This site on a GDSL esterase/lipase from Rhynchospora pubera asks a binder to cover exposed hydrophobic side chains while accommodating the charged and polar groups among them. Much of it is loop, where a tryptophan, a proline and a pair of leucines lie near aspartate, arginine and glutamine. A helical stretch adds lysine, isoleucine and serine.

The target's sequence is: MERSVKFSLVELIDQGAKTVVVAGNIPIGCQPKYLIINGKSKGHSSYDPSTGCIEKYNRLSRHHNSLLLEAIKKLRIKYRDAKIIYADIYKPIIDFIRFPQRYGFTSKPLVVCCGTSHEFNWPGREYNWDLLRQCGTPNVTACQNPSTYVNWDGMCFTEATNRYVANSWLKGPYADPPILDASRHSLYGVAARYFLIELT

The binder is a 118-residue nanobody, starting from: QVQLQESGGGLVQAGGSLRLSCAASGSIGRIIVSGWYRQAPGKEREFVAAILSNGRTYYADSVKGRFTISRDNAKNTVYLQMNSLKPEDTAVYYCAVLVRSRRDTTYWGQGTQVTVSS

Modelled complex:
């Protein structure tokens, strides 16, 4: 379960944290919920043909992550005794969507595991997601093999996706430095949602 | 906690019209999607129409051209204008809203009966 805990990185270091992990934003233009709500708007969206994701929202996620990396660079200089780790969730998710077969995912990685029939003219049928009928309600069924899906539903990743990302943070390459190389004491996690940097 | 109150259902002759209303009350956050579903006896609940916060509308093929969804943001009310009604439109009609929160949540009304006689 992704934890949305809002800590000031400066406050954590001032309280004696030796190692802090700071997560970036996901590629929000790839989330099925956003694809359905914001997709195919007249004059407002363009798509990346290699992923099928909404490029303007992914550009915004990349801009946020760039600003976060700049802030981390400055804090590393200021707090030389602390280890400040950037955990990249953007790149591994994009990689899963661009090259799903490398990870045992289906060829349609934007389709969700827990969803409804594709027979409606509802925009979510491309992604097997009904904005209003969430998983756990009648006639909304899970796929047989969730480990072959990137997305559990329109909002959440599958356990398999989360495990791949977590491993890439623990051992690399998607954390700088990898968490297992850097960790010596207790770890503190900072979750950044979309555009929020809690450390400023 | 959001409560939804549907109204406007009833008995109507084929070819007639009805207007359903769904008023939202309670701790209303930001409504992202409002929609109508229907369920005929012995059938699965099916999508009828939806309106997104940006004003885009969607309709099931079976109702397109006959039904119109709209909303009044000041009243937190969504409407379904149903014209050229057919006996096949007979069902319980349910209102649903997706509310933006820490975890986006869908709320459902209790339903209103629409019966179209031949």
């Amino acid at each position: 379960m992704e934890r949305s805990v809002k800590f000031s990185l400066v406050e954590l270091i001032d309280q004696g944290a030796k190692t802090v992990v700071v997560a970036g934003n996901i590629p929000i233009g790839c989330q099925p919920k956003y694809l359905i709500i914001n997709g195919k708007s007249k004059g407002h969206s363009s798509y990346d043909p290699s992923t099928g994701c909404i490029e303007k929202y992914n550009r915004l996620s990349r801009h946020h992550n760039s600003l976060l990396l700049e802030a981390i660079k400055k804090l590393r200089i200021k707090y030389r005794d602390a280890k400040i780790i950037y955990a990249d969730i953007y790149k591994p998710i994009i990689d899963f969507i661009r090259f799903p077969q490398r990870y045992g995912f289906t060829s349609k990685p934007l389709v969700v595991c827990c969803g409804t029939s594709h027979e409606f003219n509802w925009p979510g049928r491309e992604y097997n997601w009904d904005l209003l009928r969430q998983c756990g309600t009648p006639n909304v069924t899970a796929c047989q093999n969730p480990s072959t899906y990137v997305n559990w539903d329109g909002m959440c990743f599958t356990e398999a996706t989360n495990r791949y990302v977590a491993n890439s943070w623990l051992k690399g390459p998607y954390a700088d430095p990898p968490i297992l190389d850097a960790s010596r004491h207790s770890l503190y996690g900072v979750a950044a949602r979309y555009f929020l940097i809690e450390l400023t | 906690q959001v409560q939804l109150q549907e109204s406007g259902g009833g008995l109507v002759q084929a070819g007639g019209s009805l207007r359903l209303s769904c008023a939202a009350s309670g701790s209303i956050g930001r409504i992202i999607v409002s929609g109508w579903y229907r369920q005929a006896p012995g059938k699965e609940r099916e999508f009828v129409a939806a309106i997104l916060s940006n004003g885009r509308t969607y309709y099931a093929d079976s109702v397109k051209g006959r039904f119109t969804i709209s909303r009044d943001n000041a009243k937190n009310t969504v409407y379904l204008q149903m014209n050229s009604l057919k006996p096949e439109d007979t069902a319980v009609y349910y209102c649903a809203v997706l509310v933006r929160s820490r975890r986006d949540t869908t709320y459902w009304g209790q339903g209103t009966q629409v019966t179209v006689s031949s």

Numbering runs sequentially along each chain and follows no antibody scheme. All structures and effects here come from computation, with nothing measured at the bench. Every edit is to the nanobody, and each candidate is built on and compared with the current lead, initially the starting design.

## Candidate 1: Y58M and Y59L

These CDR2 edits leave predicted binding about the same, and neither is kept. Y58 lies against the target's W122 and P123, whereas methionine touches P123 and L131. Position 59 gives up only a glancing contact with the target's N121. Elsewhere the binder's F47 gains P123, while its A50 loses W122 and its D61 loses a hydrogen bond to N121. The gains and losses may roughly cancel.

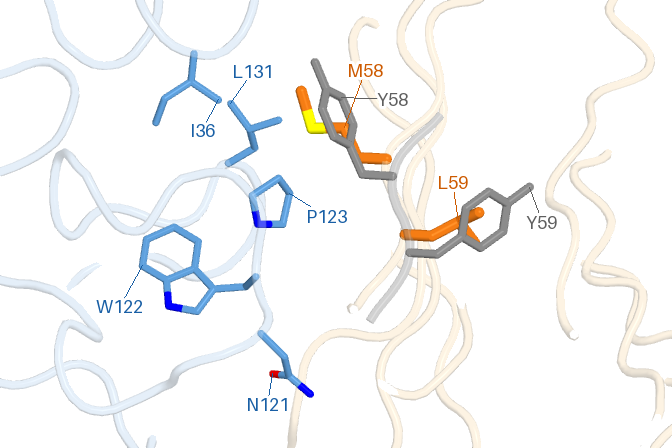
Y58M and Y59L near the target's W122, P123 and L131, with old side chains in gray, new ones in orange and target residues in blue. Each close-up shows one of several predicted models, with close polar atoms joined by dashes; a bond that most other predictions lack is treated as absent in the text.

## Candidate 2: G35R and L52F

Together, G35R in CDR1 and L52F in CDR2 are predicted to weaken binding severely. In the current lead, G35 grazes the target's L132 and L52 rests on its I37, but the candidate cannot be placed reliably. A long, charged arginine may be hard to fit beside that leucine, though the pair does not separate the two effects.

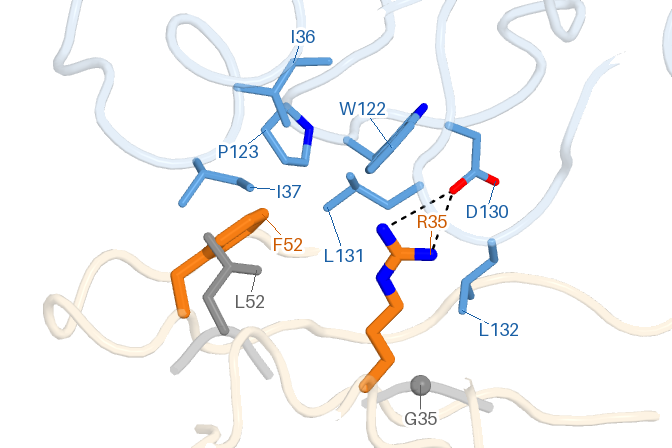
G35R and L52F, with the target's I37, W122, L131 and L132.

## Candidate 3: L98I and D104S

A large drop in predicted binding follows these CDR3 edits, and no dependable complex emerges. L98 only skims the target's L131, L132 and Q134. D104 forms a salt bridge with the target's K33 and a backbone hydrogen bond to Q134. Serine cannot supply that charge, but branching at position 98 could also contribute.

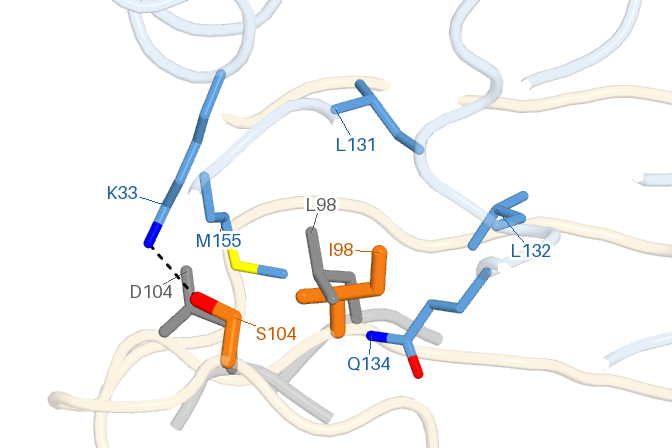
L98I and D104S, with the target's K33, L131, L132 and Q134.

## Candidate 4: L52N and Y59R

This CDR2 pair is predicted to weaken binding greatly, leaving the nanobody's placement uncertain. Asparagine puts a polar amide where L52 meets the target's I37, plausibly a poor exchange. Arginine adds charge at a position that only brushes the target's N121, and its share of the loss is unknown.

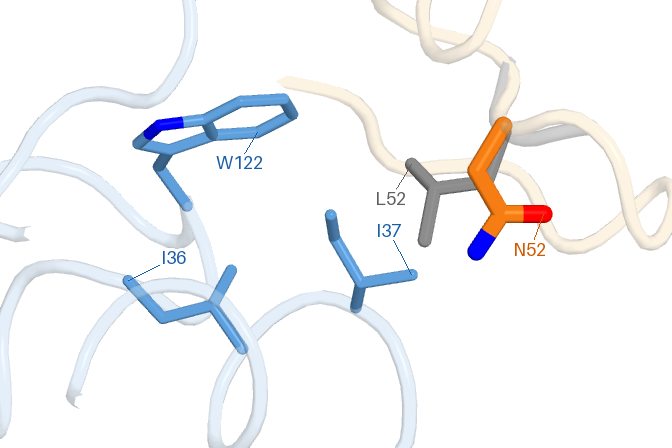
L52N laid onto the earlier design's pose, with the target's I36, I37 and W122.

## Candidate 5: R56H and L98I

Predicted binding is far weaker with R56H in CDR2 and L98I in CDR3, again without a trustworthy structure. R56 donates a hydrogen bond to the backbone of the target's G39, which the shorter histidine might not reach. Yet L98I has now appeared in two large losses, so the lightly engaged leucine may matter to the shape of its loop.

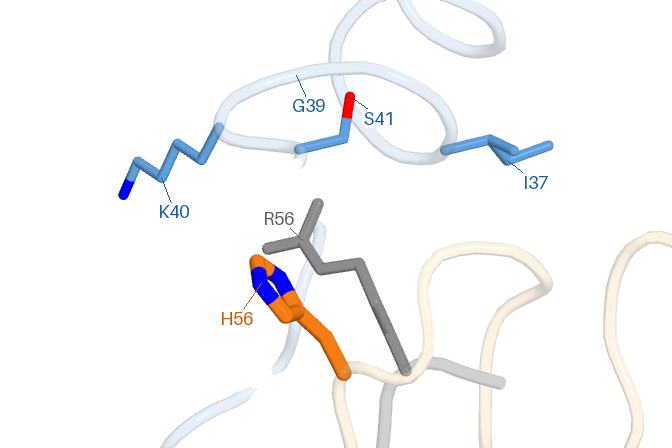
R56H, with the target's I37, G39, K40 and S41.

## Candidate 6: D104A

On its own, D104A is predicted to weaken binding. The salt bridge to the target's K33 and the backbone hydrogen bond to Q134 both disappear, and alanine finds no lasting partner. The binder's A96 also loses the target's L132. Since alanine retains the backbone groups, the aspartate probably helps position CDR3 as well as pairing with the lysine.

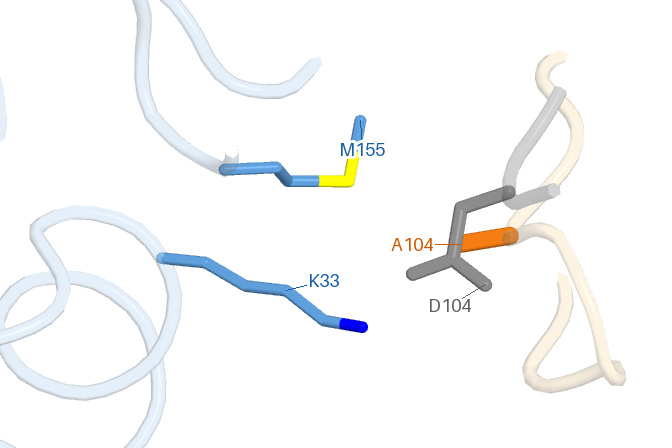
D104A, with the target's K33 and M155.

## Candidate 7: R100K and T106S

These CDR3 edits are predicted to strengthen binding, and both pass into the current lead. Like the arginine, K100 sits near the target's similarly charged K33, but it adds a salt bridge to E198. S106 preserves threonine's contact with the target's L132 and the hydrogen bond to its backbone. It also meets Q134, with hydrogen bonds involving backbone and side chain, while the binder's L98 settles against L131. Dropping a methyl group may let the loop sit closer, although either edit could account for the gain.

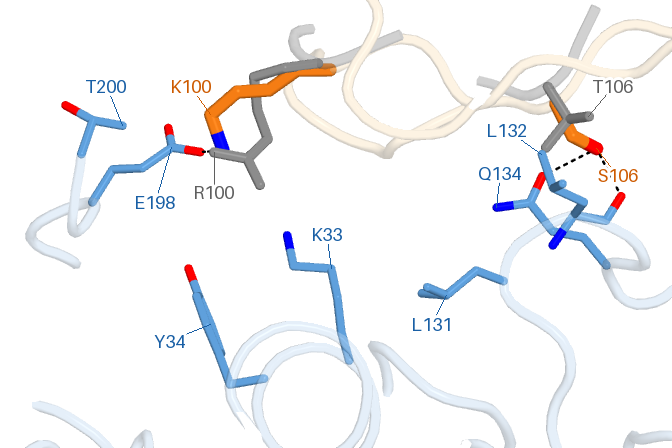
R100K and T106S, with the target's K33, L132, Q134 and E198.

## Candidate 8: N54D and Y58F

Binding is predicted to strengthen with this CDR2 pair, and both edits are carried forward. F58 keeps the ring contact with the target's W122 and P123 and adds S41, so the tyrosine hydroxyl seems dispensable. Position 54 stays peripheral, grazing the target's K42 instead of I37, and its new negative charge may suit that lysine. The binder's R56 trades its hydrogen bond to G39 for bonds to the backbone and side chain of S41, and leans on K42. Neither edit can take sole credit.

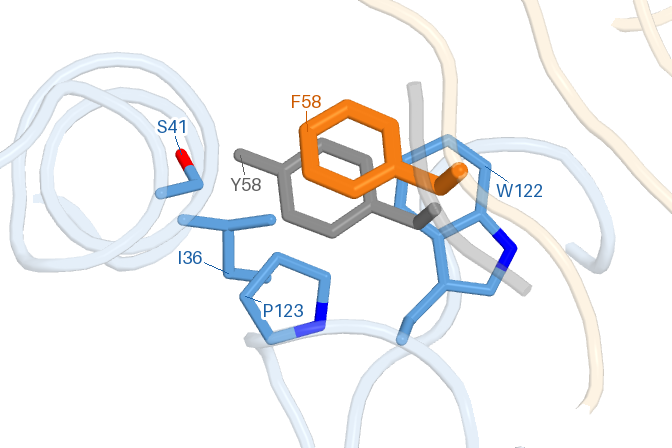
Y58F, with the target's S41, W122 and P123.

## Candidate 9: A96Y and R102W

Placing these two aromatics in CDR3 is predicted to weaken binding sharply, and no reliable binding mode is found. A96 sits directly against the target's L132, where a tyrosine may be too large. R102 has no persistent target contact to lose, though tryptophan could alter the loop's conformation.

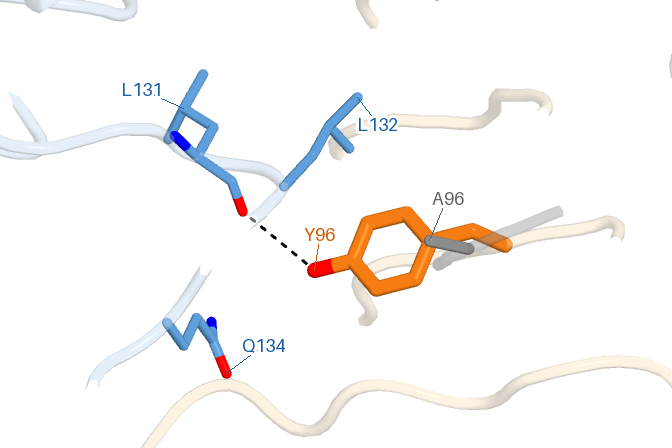
A96Y, with the target's L131, L132 and Q134.

## Candidate 10: A96L and S106T

With these edits, predicted binding is much weaker and the docking is unresolved. Both add bulk beside the target's L132, which A96 and S106 each touch. Threonine also returns a methyl group to the residue that hydrogen-bonds with Q134. Because the starting design accommodates T106, crowding by L96 is the likelier explanation, though it is not tested alone.

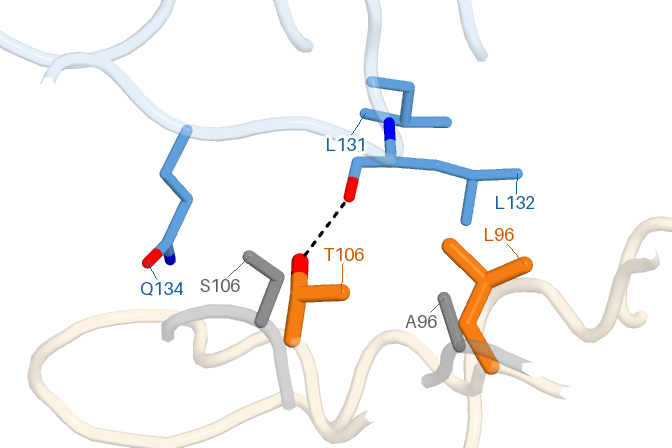
A96L and S106T, with the target's L131, L132 and Q134.

## Candidate 11: L52F

By itself, L52F is predicted to strengthen binding, and it joins the current lead. The leucine by now rests on the target's W122, while phenylalanine spans I37, W122, P123 and L131. The binder's V33 also gains L131. The broad ring appears to link the helix and loop parts of the hydrophobic surface. This casts suspicion on G35R in candidate 2, although the surrounding sequence has changed since then.

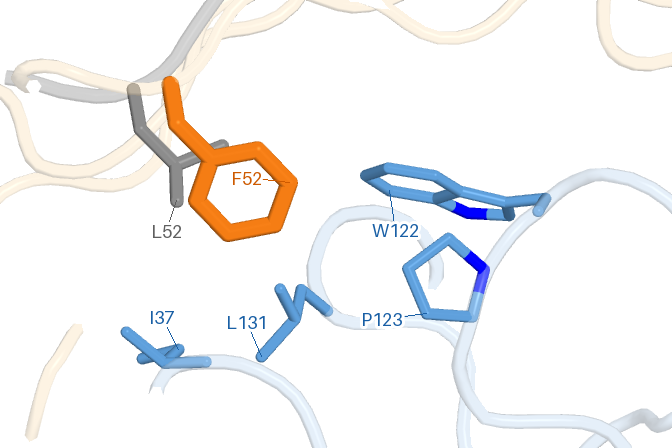
L52F, with the target's I37, W122, P123 and L131.

## Candidate 12: A50G and F58L

Trimming these CDR2 side chains is predicted to weaken binding. Glycine loses alanine's contact with the target's W122, while L58 still touches W122 and P123. The binder's F52 also loses W122, and its F47 loses E119. The side chains around the tryptophan seem to work as a group, which the two edits together loosen.

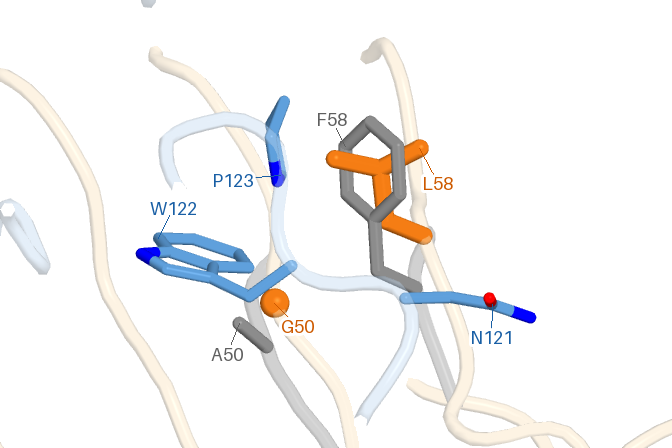
A50G and F58L, with the target's N121, W122 and P123.

## Candidate 13: I32D

This single CDR1 edit is predicted to weaken binding. I32 only brushes the target's I37, and aspartate makes no sustained contact, while the neighbouring V33 loses the target's L131. A charge at the rim of the hydrophobic surface may be unfavorable, or the isoleucine may help hold CDR1 in shape.

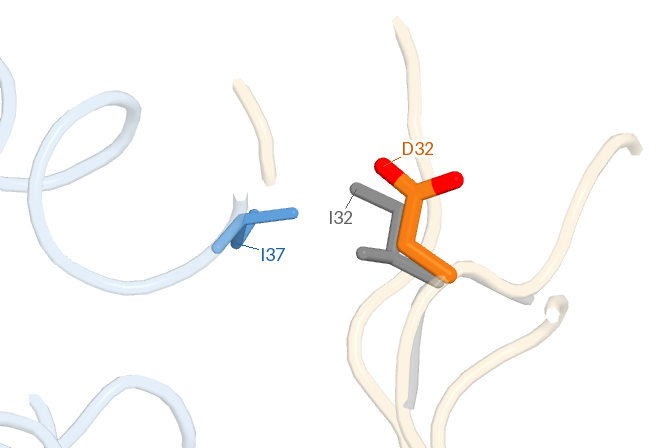
I32D, with the target's I37.

## Candidate 14: F58M and D104W

Weaker binding is predicted for this pair. M58 maintains contact with the target's W122 and P123, though the binder's F47 loses E119. D104 in the current lead touches the target's M155 as well as bonding to K33 and Q134. Tryptophan spreads across K33, Y34, I37 and M155 but forfeits the salt bridge and backbone hydrogen bond. Wider coverage may not repay those losses, with the change at 58 another possible cost.

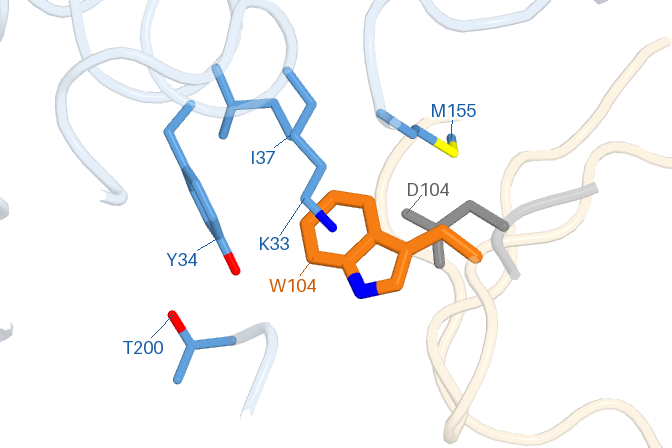
D104W, with the target's K33, Y34, I37 and M155.

## Candidate 15: A96V and L98Q

These CDR3 edits are predicted to weaken binding substantially. V96 still touches the target's L132, and Q98 stays against L131 and even hydrogen-bonds to its backbone. However, the binder's S106 loses its packing with L132, its F47 loses E119, and its D61 loses the hydrogen bond to N121. Extra bulk at 96 or polarity at 98 may unsettle the wider interface.

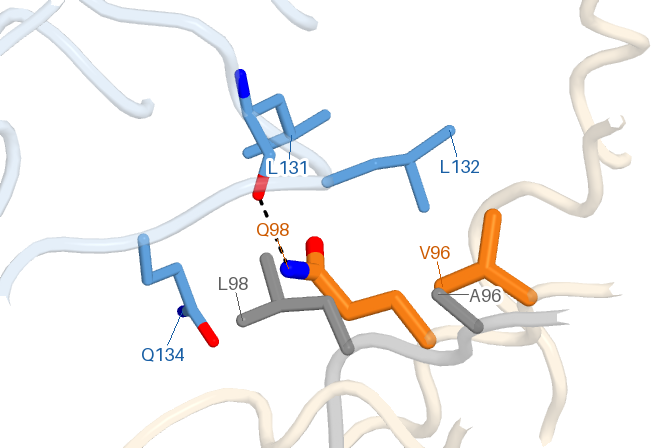
A96V and L98Q, with the target's L131, L132 and Q134.

## Candidate 16: F58V and A96Y

Predicted binding falls steeply with these edits, and the nanobody shifts on the target. V58 holds the target's P123 but loses W122. Y96 remains against L132, yet the binder's V33 loses both L131 and L132, and its F47 exchanges E119 for P123. The tyrosine may fit only by displacing the binder, consistent with the other enlargements at 96, though the smaller residue at 58 could contribute.

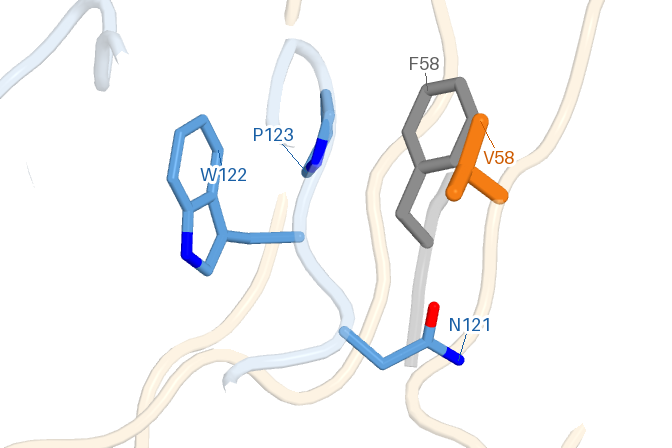
F58V, with the target's N121, W122 and P123.

## Candidate 17: L98M and D104E

This conservative pair is predicted to weaken binding. M98 keeps the contact with the target's L131. E104 retains the K33 salt bridge and Q134 backbone hydrogen bond but no longer touches M155, while the binder's I32 gains I37. These small differences do not clearly explain the loss, and the longer, more flexible side chains may simply fit less well.

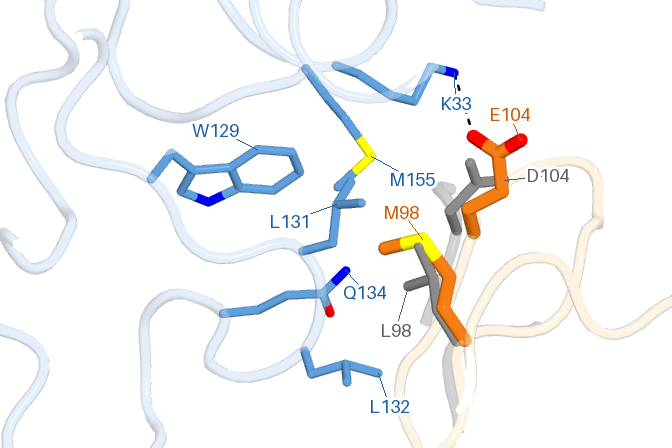
L98M and D104E, with the target's K33, L131, Q134 and M155.

## What this target wants

The best design overall is candidate 11, which carries L52F, N54D, Y58F, R100K and T106S. It has a confidently modelled interface and is predicted to bind far more strongly than the starting design.

Its sequence is: QVQLQESGGGLVQAGGSLRLSCAASGSIGRIIVSGWYRQAPGKEREFVAAIFSDGRTFYADSVKGRFTISRDNAKNTVYLQMNSLKPEDTAVYYCAVLVKSRRDTSYWGQGTQVTVSS

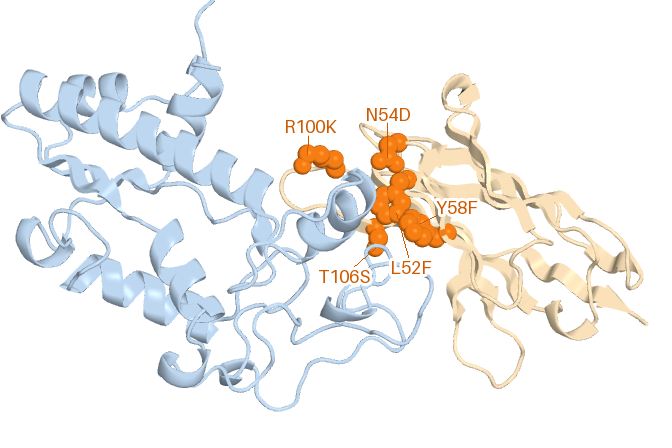
The whole final complex, with the target in pale blue, the binder in pale orange and side chains that differ from the start as orange spheres.

The predictions favor a hydrophobic cluster around the target's W122, built from the binder's F47, A50, F52 and F58. Phenylalanine at 52 has the most direct support, being the one gain from a single edit. At 58, it accompanies a gain, while the nonaromatic replacements come in neutral or weaker pairs.

Around the target's L131 and L132, the models favor the close fit of the binder's V33, A96 and L98, with a small hydroxyl side chain at 106 bonding to L132 and Q134. Framework residues Y37, R45 and W108 add hydrogen bonds along the target's D130 to R133 stretch, though they are never varied. At the edges, the binder's R56 bonds to the target's helix and its D61 to N121.

Aspartate is the favored residue at 104, opposite the target's K33. D54 and K100 belong to predicted gains, but neither is tested alone, and the salt bridge from K100 to the target's E198 is absent from the final model.

The predictions argue against removing the charge at 104 or putting aspartate at 32. On the less certain evidence of paired edits, they also discourage enlarging A96, replacing L98, putting arginine at 35 and thinning the cluster around the target's W122.